The starting design was a 70-residue, three-helix minibinder against a polyketide cyclase from Actinomycetes.

Target sequence: MIEIARTRRTSSASASLFFERWCAIETHPEWAPSMEYFKLSEPFGVGARGVLKAVGGQESPFRITTVGPGFVYADTTELDGAELTVHHEAVEGLDGTEVTLSAWLDGPGEAQLAREMSDEVQHSLEHDLAALAALLES

Starting binder: SEVEAEVERKAAKLVEQFKAEIEAAKASGSKARVRAVIRKYMAKLRALPPGLSPALFELIYLIIEEVKKQ

In silico complex, binder last:
């Protein structure tokens, strides 16, 4: 398993606001323009499955892999040769909410996929976090 | 998974270290030392890899409770 992207910022918005928007996964395209859609096939919760599509990409199966109420959300997408996990964390600290997004590949094709997609994933995480923070801070 | 077990081990160690350091900082009577310990452990928390870990959630809870007192 390898980390292919990571971004962090401090926000004046509470951690629960970030968590609530991450858990409203079908609404992600409203502030994450790199994503065309998320569609859950099952009620929200760890292990719930669905499909997602990035703009310009193919539809892929995903599942929710982590829910820590109030601060952590992660989902995992099945790609050809590896799984992509996007981890979302918000923790209120002394100087505001510390928000971290990271992306991880795990599987036999992880090295090849990292070469192909790390730069695009990094830019998408940076843009998505900035957009969500701006929305929640307004 | 092996990643989750590693996060649990590291987080459990940090829980014990945080409890000891925050108690010593409180006993000193210095608010600056308490805040420095909080900042130190926030940085250590951010360095952990992703994974489901009861000890990680405990560490986050303990830090948040100290932040609320500031």
């Amino acid at each position: 398993m390898i980390e292919i992207a990571r971004t962090r910022r401090t926000s004046s918005a509470s951690a629960s606001l970030f968590f609530e928007r991450w858990c409203a996964i079908e609404t992600h395209p409203e502030w994450a323009p790199s994503m065309e859609y998320f569609k859950l096939s099952e009620p929200f919760g760890v292990g719930a499955r669905g499909v997602l599509k990035a703009v310009g990409g193919q539809e892929s199966p995903f599942r929710i892999t982590t829910v820590g109420p109030g601060f952590v959300y992660a989902d995992t997408t099945e790609l050809d040769g590896a799984e992509l996990t996007v981890h979302h964390e918000a923790v209120e600290g002394l100087d505001g909410t510390e928000v971290t997004l990271s992306a991880w590949l795990d599987g036999p094709g992880e090295a090849q996929l990292a070469r192909e997609m790390s730069d695009e994933v990094q830019h998408s995480l940076e843009h998505d976090l900035a957009a969500l923070a701006a929305l929640l801070e307004s | 998974s092996e990643v989750e077990a590693e996060v649990e081990r590291k987080a459990a160690k940090l829980v014990e270290q945080f409890k000891a350091e925050i108690e010593a900082a409180k006993a000193s009577g210095s608010k600056a030392r308490v805040r420095a310990v909080i900042r130190k452990y926030m940085a250590k928390l951010r360095a952990l890899p992703p994974g489901l870990s009861p000890a990680l959630f405990e560490l986050i809870y303990l830090i948040i409770e100290e932040v609320k007192k500031q």

Helices 2 and 3 lay across the target's strands and an adjoining loop. Binder M42, L45, I60 and I64 gathered around target V91, while binder F57 and I60 met target F71. Binder R35, I38, R39, V67 and Q70 surrounded L94 in the target loop, and R39 also formed a salt bridge with target D95. Binder P49 and P50 rested on target W104.

All structures and effects on binding here were computed by a predictive model, and none was measured.

## Mutant 1: I38E

I38E was predicted to be very harmful. In helix 2, I38 had rested against target L94, whereas the mutant could not be placed reliably on the target. A charged carboxylate was probably a poor partner for that leucine. The starting sequence remained the working design.

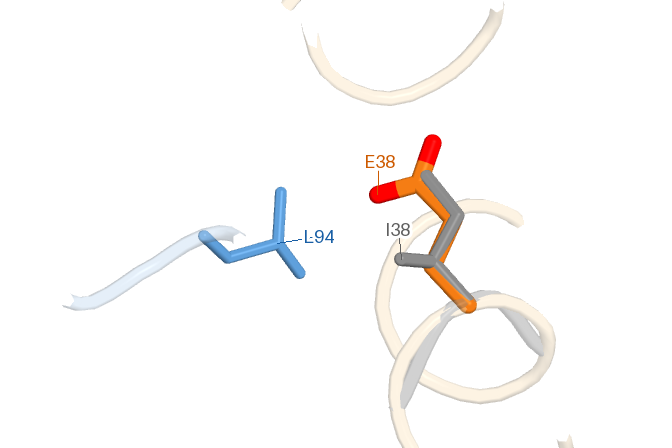
I38E overlaid on the earlier pose, with the old side chain in gray, the new one in orange and target L94 in blue. These views use one predicted model apiece and draw its polar contacts as dashes; a bond that most other predictions lack is treated as absent in the text.

## Mutant 2: L56R

L56R gave a large predicted gain. The helix 3 leucine had made no consistent target contact, but arginine formed a salt bridge with E89 on a target strand. Pairing with this acid likely explained the gain, which came despite binder V3 losing contact with target M1. This mutant became the working design.

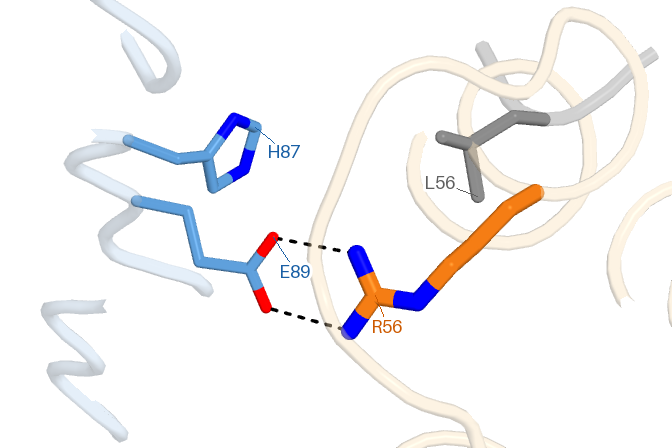
L56R beside target H87 and E89.

## Mutant 3: S1N+I38P+F57P

S1N+I38P+F57P was expected to hurt badly and was dropped. Binder S1, I38 and F57 had touched target M1, L94 and V72, respectively, and no dependable binding arrangement emerged once they were replaced. Proline lacks the backbone hydrogen that a helix needs, so it may have disrupted helices 2 and 3, although no replacement was isolated.

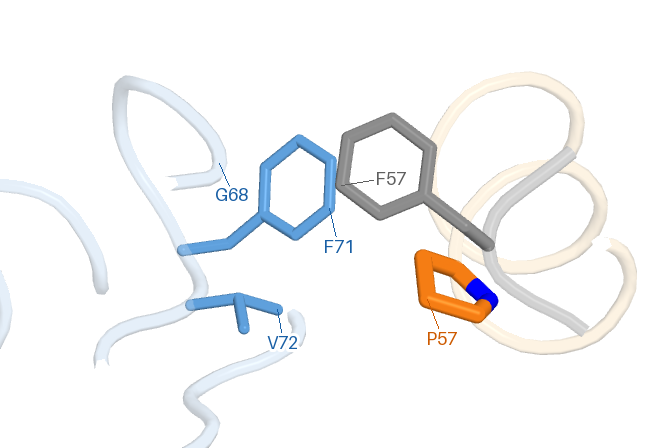
F57P overlaid on the earlier pose, with target G68, F71 and V72.

## Mutant 4: R56D+I60V

R56D+I60V brought a large predicted loss. In helix 3, aspartate put a negative charge near target E89, where arginine had formed a salt bridge. The smaller V60 still reached target F71 and V91. Charge repulsion therefore seemed the likelier cause, though looser packing could have contributed. The working design kept R56 and I60.

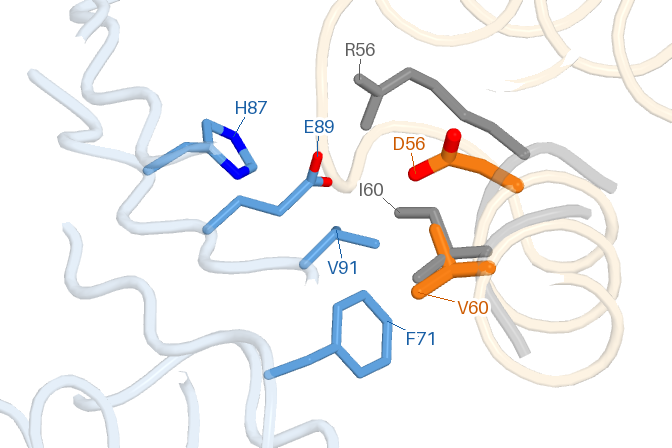
R56D+I60V with target F71, H87, E89 and V91.

## Mutant 5: S1A+I64N+V67R

S1A+I64N+V67R was predicted to be strongly harmful and was set aside. Binder S1 had met target M1, while in helix 3, I64 had covered target F71 and V91, and V67 had lain against target G93 and L94. The mutant's placement was too uncertain to assign new contacts. Putting polar groups on this largely nonpolar face was a plausible cause, but the individual effects could not be separated.

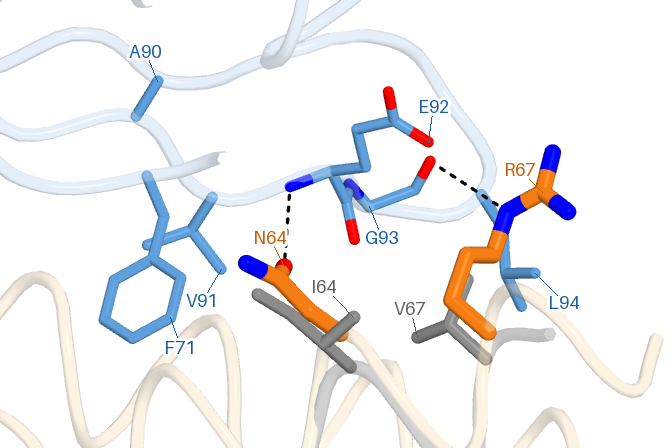
I64N+V67R near target F71, V91, G93 and L94.

## Mutant 6: G51V+I64M

G51V+I64M was expected to help greatly. In the binder loop, G51 had only grazed target H87, whereas valine packed against target M1 and W104. In helix 3, position 64 went from touching target F71 and V91 to touching V91 and E92. The backbone of binder P50 gained a hydrogen bond to target S102, while that of binder R46 lost its bond to target R8. Added nonpolar surface in the loop, a better fit by flexible methionine, or both could have been responsible. Both replacements entered the working design.

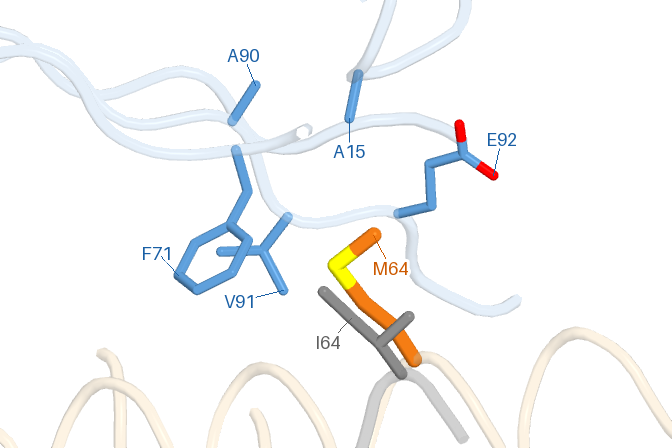
I64M with target F71, V91 and E92.

## Mutant 7: V3L+R39F+M42R

A large predicted loss followed V3L+R39F+M42R. In helix 2, R39 had touched target L94 and paired with D95, but phenylalanine merely brushed that aspartate. Binder M42 had packed against target V91 and E98; arginine instead bonded to the V91 backbone, touched G93 and took over the D95 salt bridge. In helix 1, L3 kept target W104 but lost M1, and binder P50 lost its bond to target S102. The new polar contacts apparently did not repay what was given up, and none of the replacements was kept.

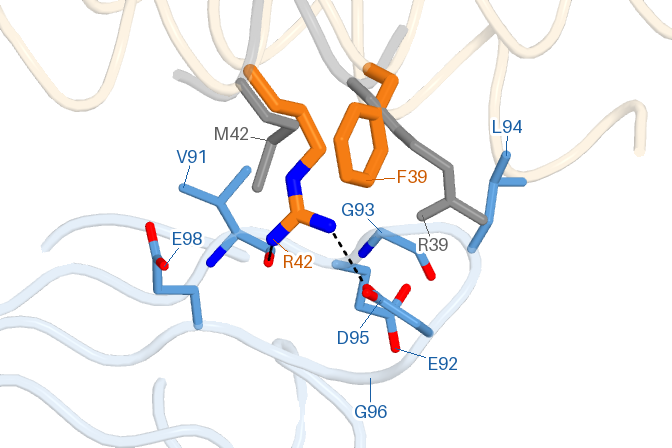
R39F+M42R around target V91, G93, L94, D95 and E98.

## Mutant 8: M64R

M64R was predicted to be harmful. Methionine had fitted against target V91 and E92, while arginine only skimmed target P69, G70 and F71. This single replacement suggested that the helix 3 site needed nonpolar packing, which a long chain with a charged tip supplied poorly. The working design retained M64.

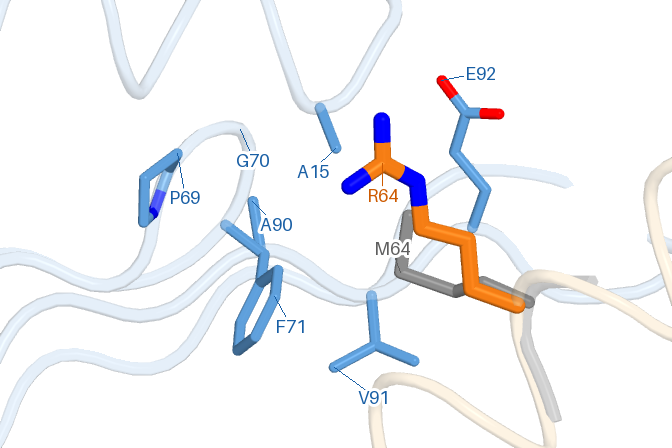
M64R with target P69, G70, F71, V91 and E92.

## Mutant 9: V51Q

V51Q was expected to hurt, so valine stayed. Glutamine at this loop position still reached target W104 but no longer met M1, and binder S1 also lost target M1. A compact nonpolar side chain seemed better suited to the tryptophan and methionine than a longer, polar amide.

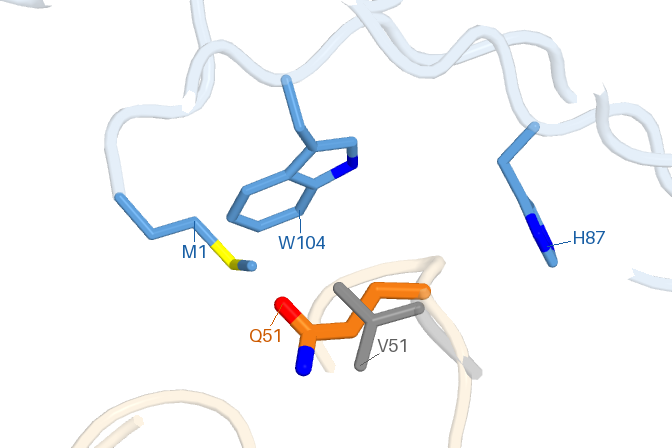
V51Q beside target M1, H87 and W104.

## Mutant 10: A24E+L52A+Y61I

A24E+L52A+Y61I produced a predicted gain. In helix 3, Y61 had lacked a regular partner, whereas isoleucine packed against target F71. Binder position 24 in helix 1 had no lasting target contact either way, and loop position 52 still only grazed target T66 and H87. Binder P50 also gained packing against target S102. Better coverage of the target's F71 ring was the most visible explanation, though Y61I was never tested alone. All three were carried into the working design.

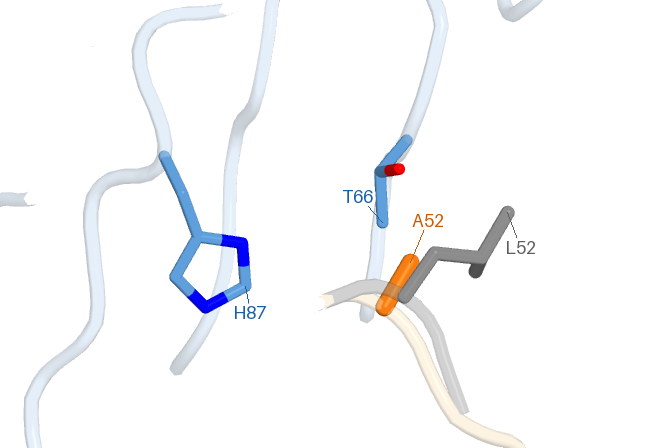
L52A near target T66 and H87.

## Mutant 11: P50Q+A52N+M64E

P50Q+A52N+M64E was predicted to be very harmful and was discarded. In the binder loop, P50 had lain against target R6, T100 and S102. Glutamine lost R6 but added hydrogen bonds involving target E89, T100 and S102, while binder N52 remained at the fringe. In helix 3, E64 kept target V91 and bonded to the E92 backbone, but gave up packing against F71 and E92. Polar groups must shed water to form such bonds, and that cost, along with losing proline's rigidity, may have outweighed any benefit.

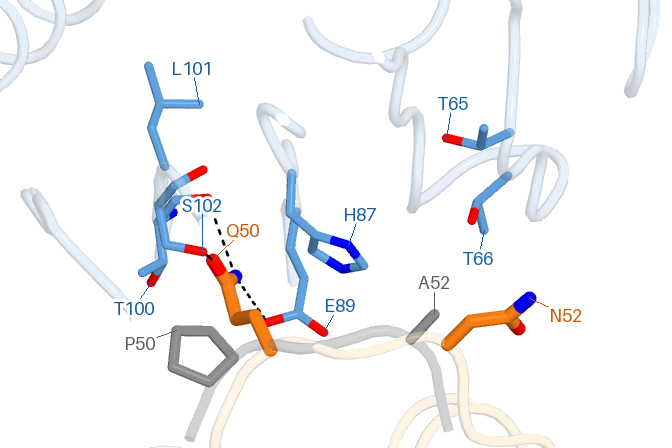
P50Q+A52N with target T65, T66, H87, E89, T100 and S102.

## Mutant 12: E4M+R56K+F57Y

E4M+R56K+F57Y was predicted to be harmless, with no clear benefit. In helix 1, M4 touched target M1 as glutamate had. In helix 3, K56 preserved the salt bridge to target E89, and Y57 kept target T66, F71 and V72 while exchanging packing against H87 for a hydrogen bond. Conserving the positive charge and the aromatic ring was apparently sufficient. The working design was unchanged.

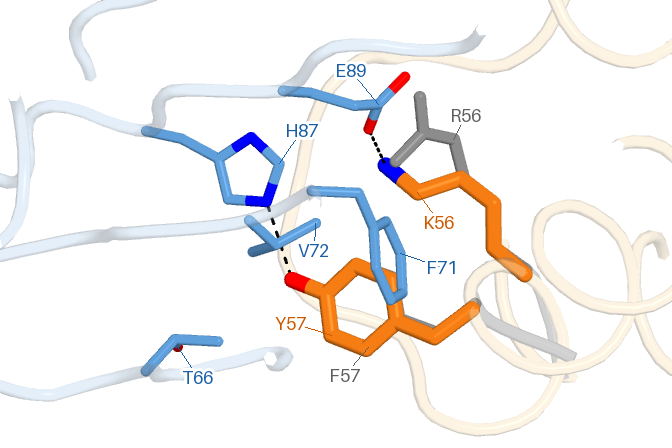
R56K+F57Y with target T66, F71, V72, H87 and E89.

## Mutant 13: E4L

E4L was expected neither to help nor to hurt, and was not adopted. Both side chains reached from helix 1 to target M1. As with methionine earlier, removing the charge made little apparent difference, suggesting an undemanding contact.

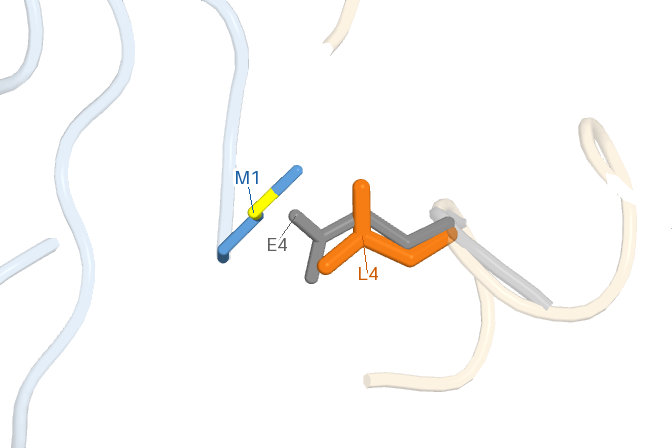
E4L next to target M1.

## Mutant 14: V3M

V3M left predicted binding about the same. Methionine in helix 1 touched target M1 and W104, just as valine had, so its extra length seemed to add nothing useful. The working design kept V3.

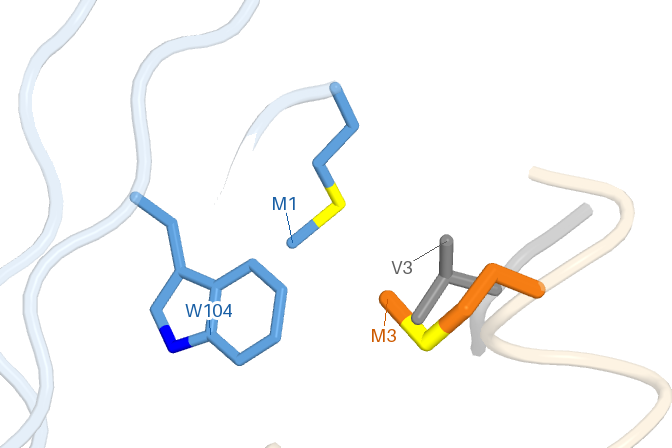
V3M with target M1 and W104.

## Mutant 15: R35M

R35M was predicted to be neutral and was not carried forward. Both residues leaned from helix 2 onto target L94. Arginine had probably contributed through the hydrocarbon part of its side chain, a role methionine could fill without a charge.

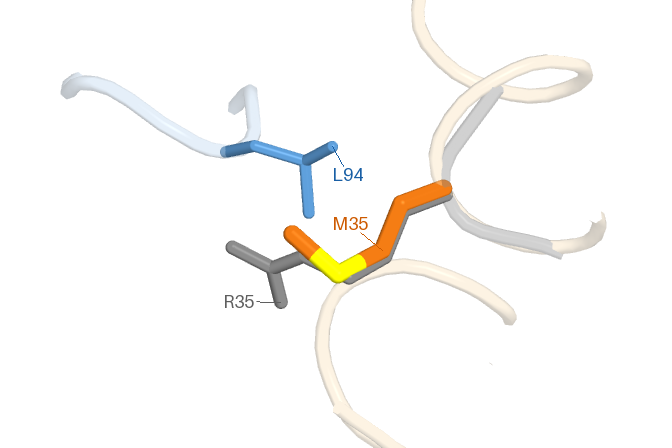
R35M beside target L94.

## Mutant 16: R35Y+M64W

R35Y+M64W gave no clear predicted gain or loss. Tyrosine maintained the helix 2 contact with target L94. Tryptophan in helix 3 kept target F71 and E92 but lost V91, and binder F57 exchanged target T66 and V72 for G68. The interface seemed able to accommodate a bulky nonpolar group by rearranging. Neither replacement was retained.

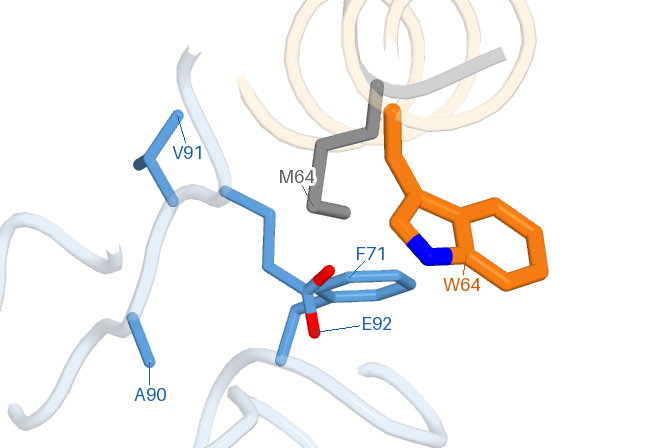
M64W with target F71, A90, V91 and E92.

## Mutant 17: L45P+F57R+I60E

L45P+F57R+I60E was expected to hurt severely and was rejected. In helix 2, P45 lost leucine's contact with target V91. In helix 3, R57 abandoned target T66, F71, V72 and H87 for P69, while E60 lost target F71 and V91 and sat near the similarly charged E89. The binder shifted on the target, and its S1 and V3 lost their contacts. Helix distortion, lost nonpolar packing and repulsion could each have played a part.

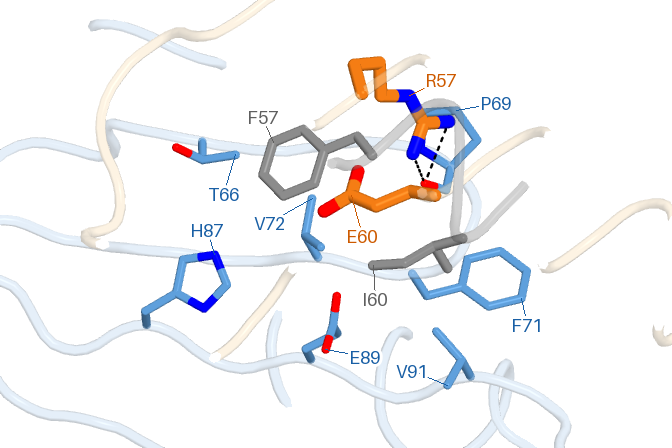
F57R+I60E with target P69, F71, H87, E89 and V91.

## The best design

The best design was mutant 10, which carried A24E+G51V+L52A+L56R+Y61I+I64M and represented a large predicted gain over the start.

Final binder: SEVEAEVERKAAKLVEQFKAEIEEAKASGSKARVRAVIRKYMAKLRALPPVASPARFELIILIMEEVKKQ

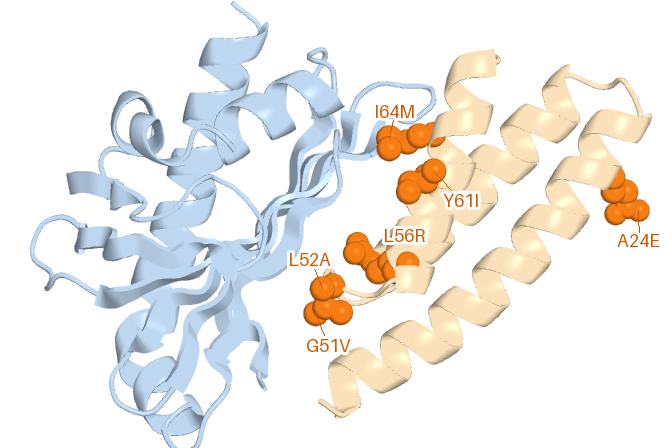
The final complex, with the target in pale blue, the binder in pale orange and side chains that differ from the start as orange spheres.

## What the predictions favored

The predictions favored broad nonpolar coverage of target F71, V91 and L94, supplied by binder I38, M42, L45, I60, I61, M64 and V67, with an aromatic ring at 57. Single replacements supported this most directly at binder positions 38 and 64; elsewhere the evidence came from contacts and combined replacements. Beside that surface, they favored a positive residue at binder position 56 to pair with target E89, with lysine apparently able to stand in for arginine. The best design also kept R39 paired with target D95.

In the binder loop, the preferred arrangement placed P50 against target T100 and S102 and a compact nonpolar residue at 51 against target W104. Binder positions 3, 4 and 35 tolerated the single replacements tried. The predictions argued against charged or strongly polar groups on the nonpolar face, acids near target E89, prolines within the helices, and trading packing for extra hydrogen bonds.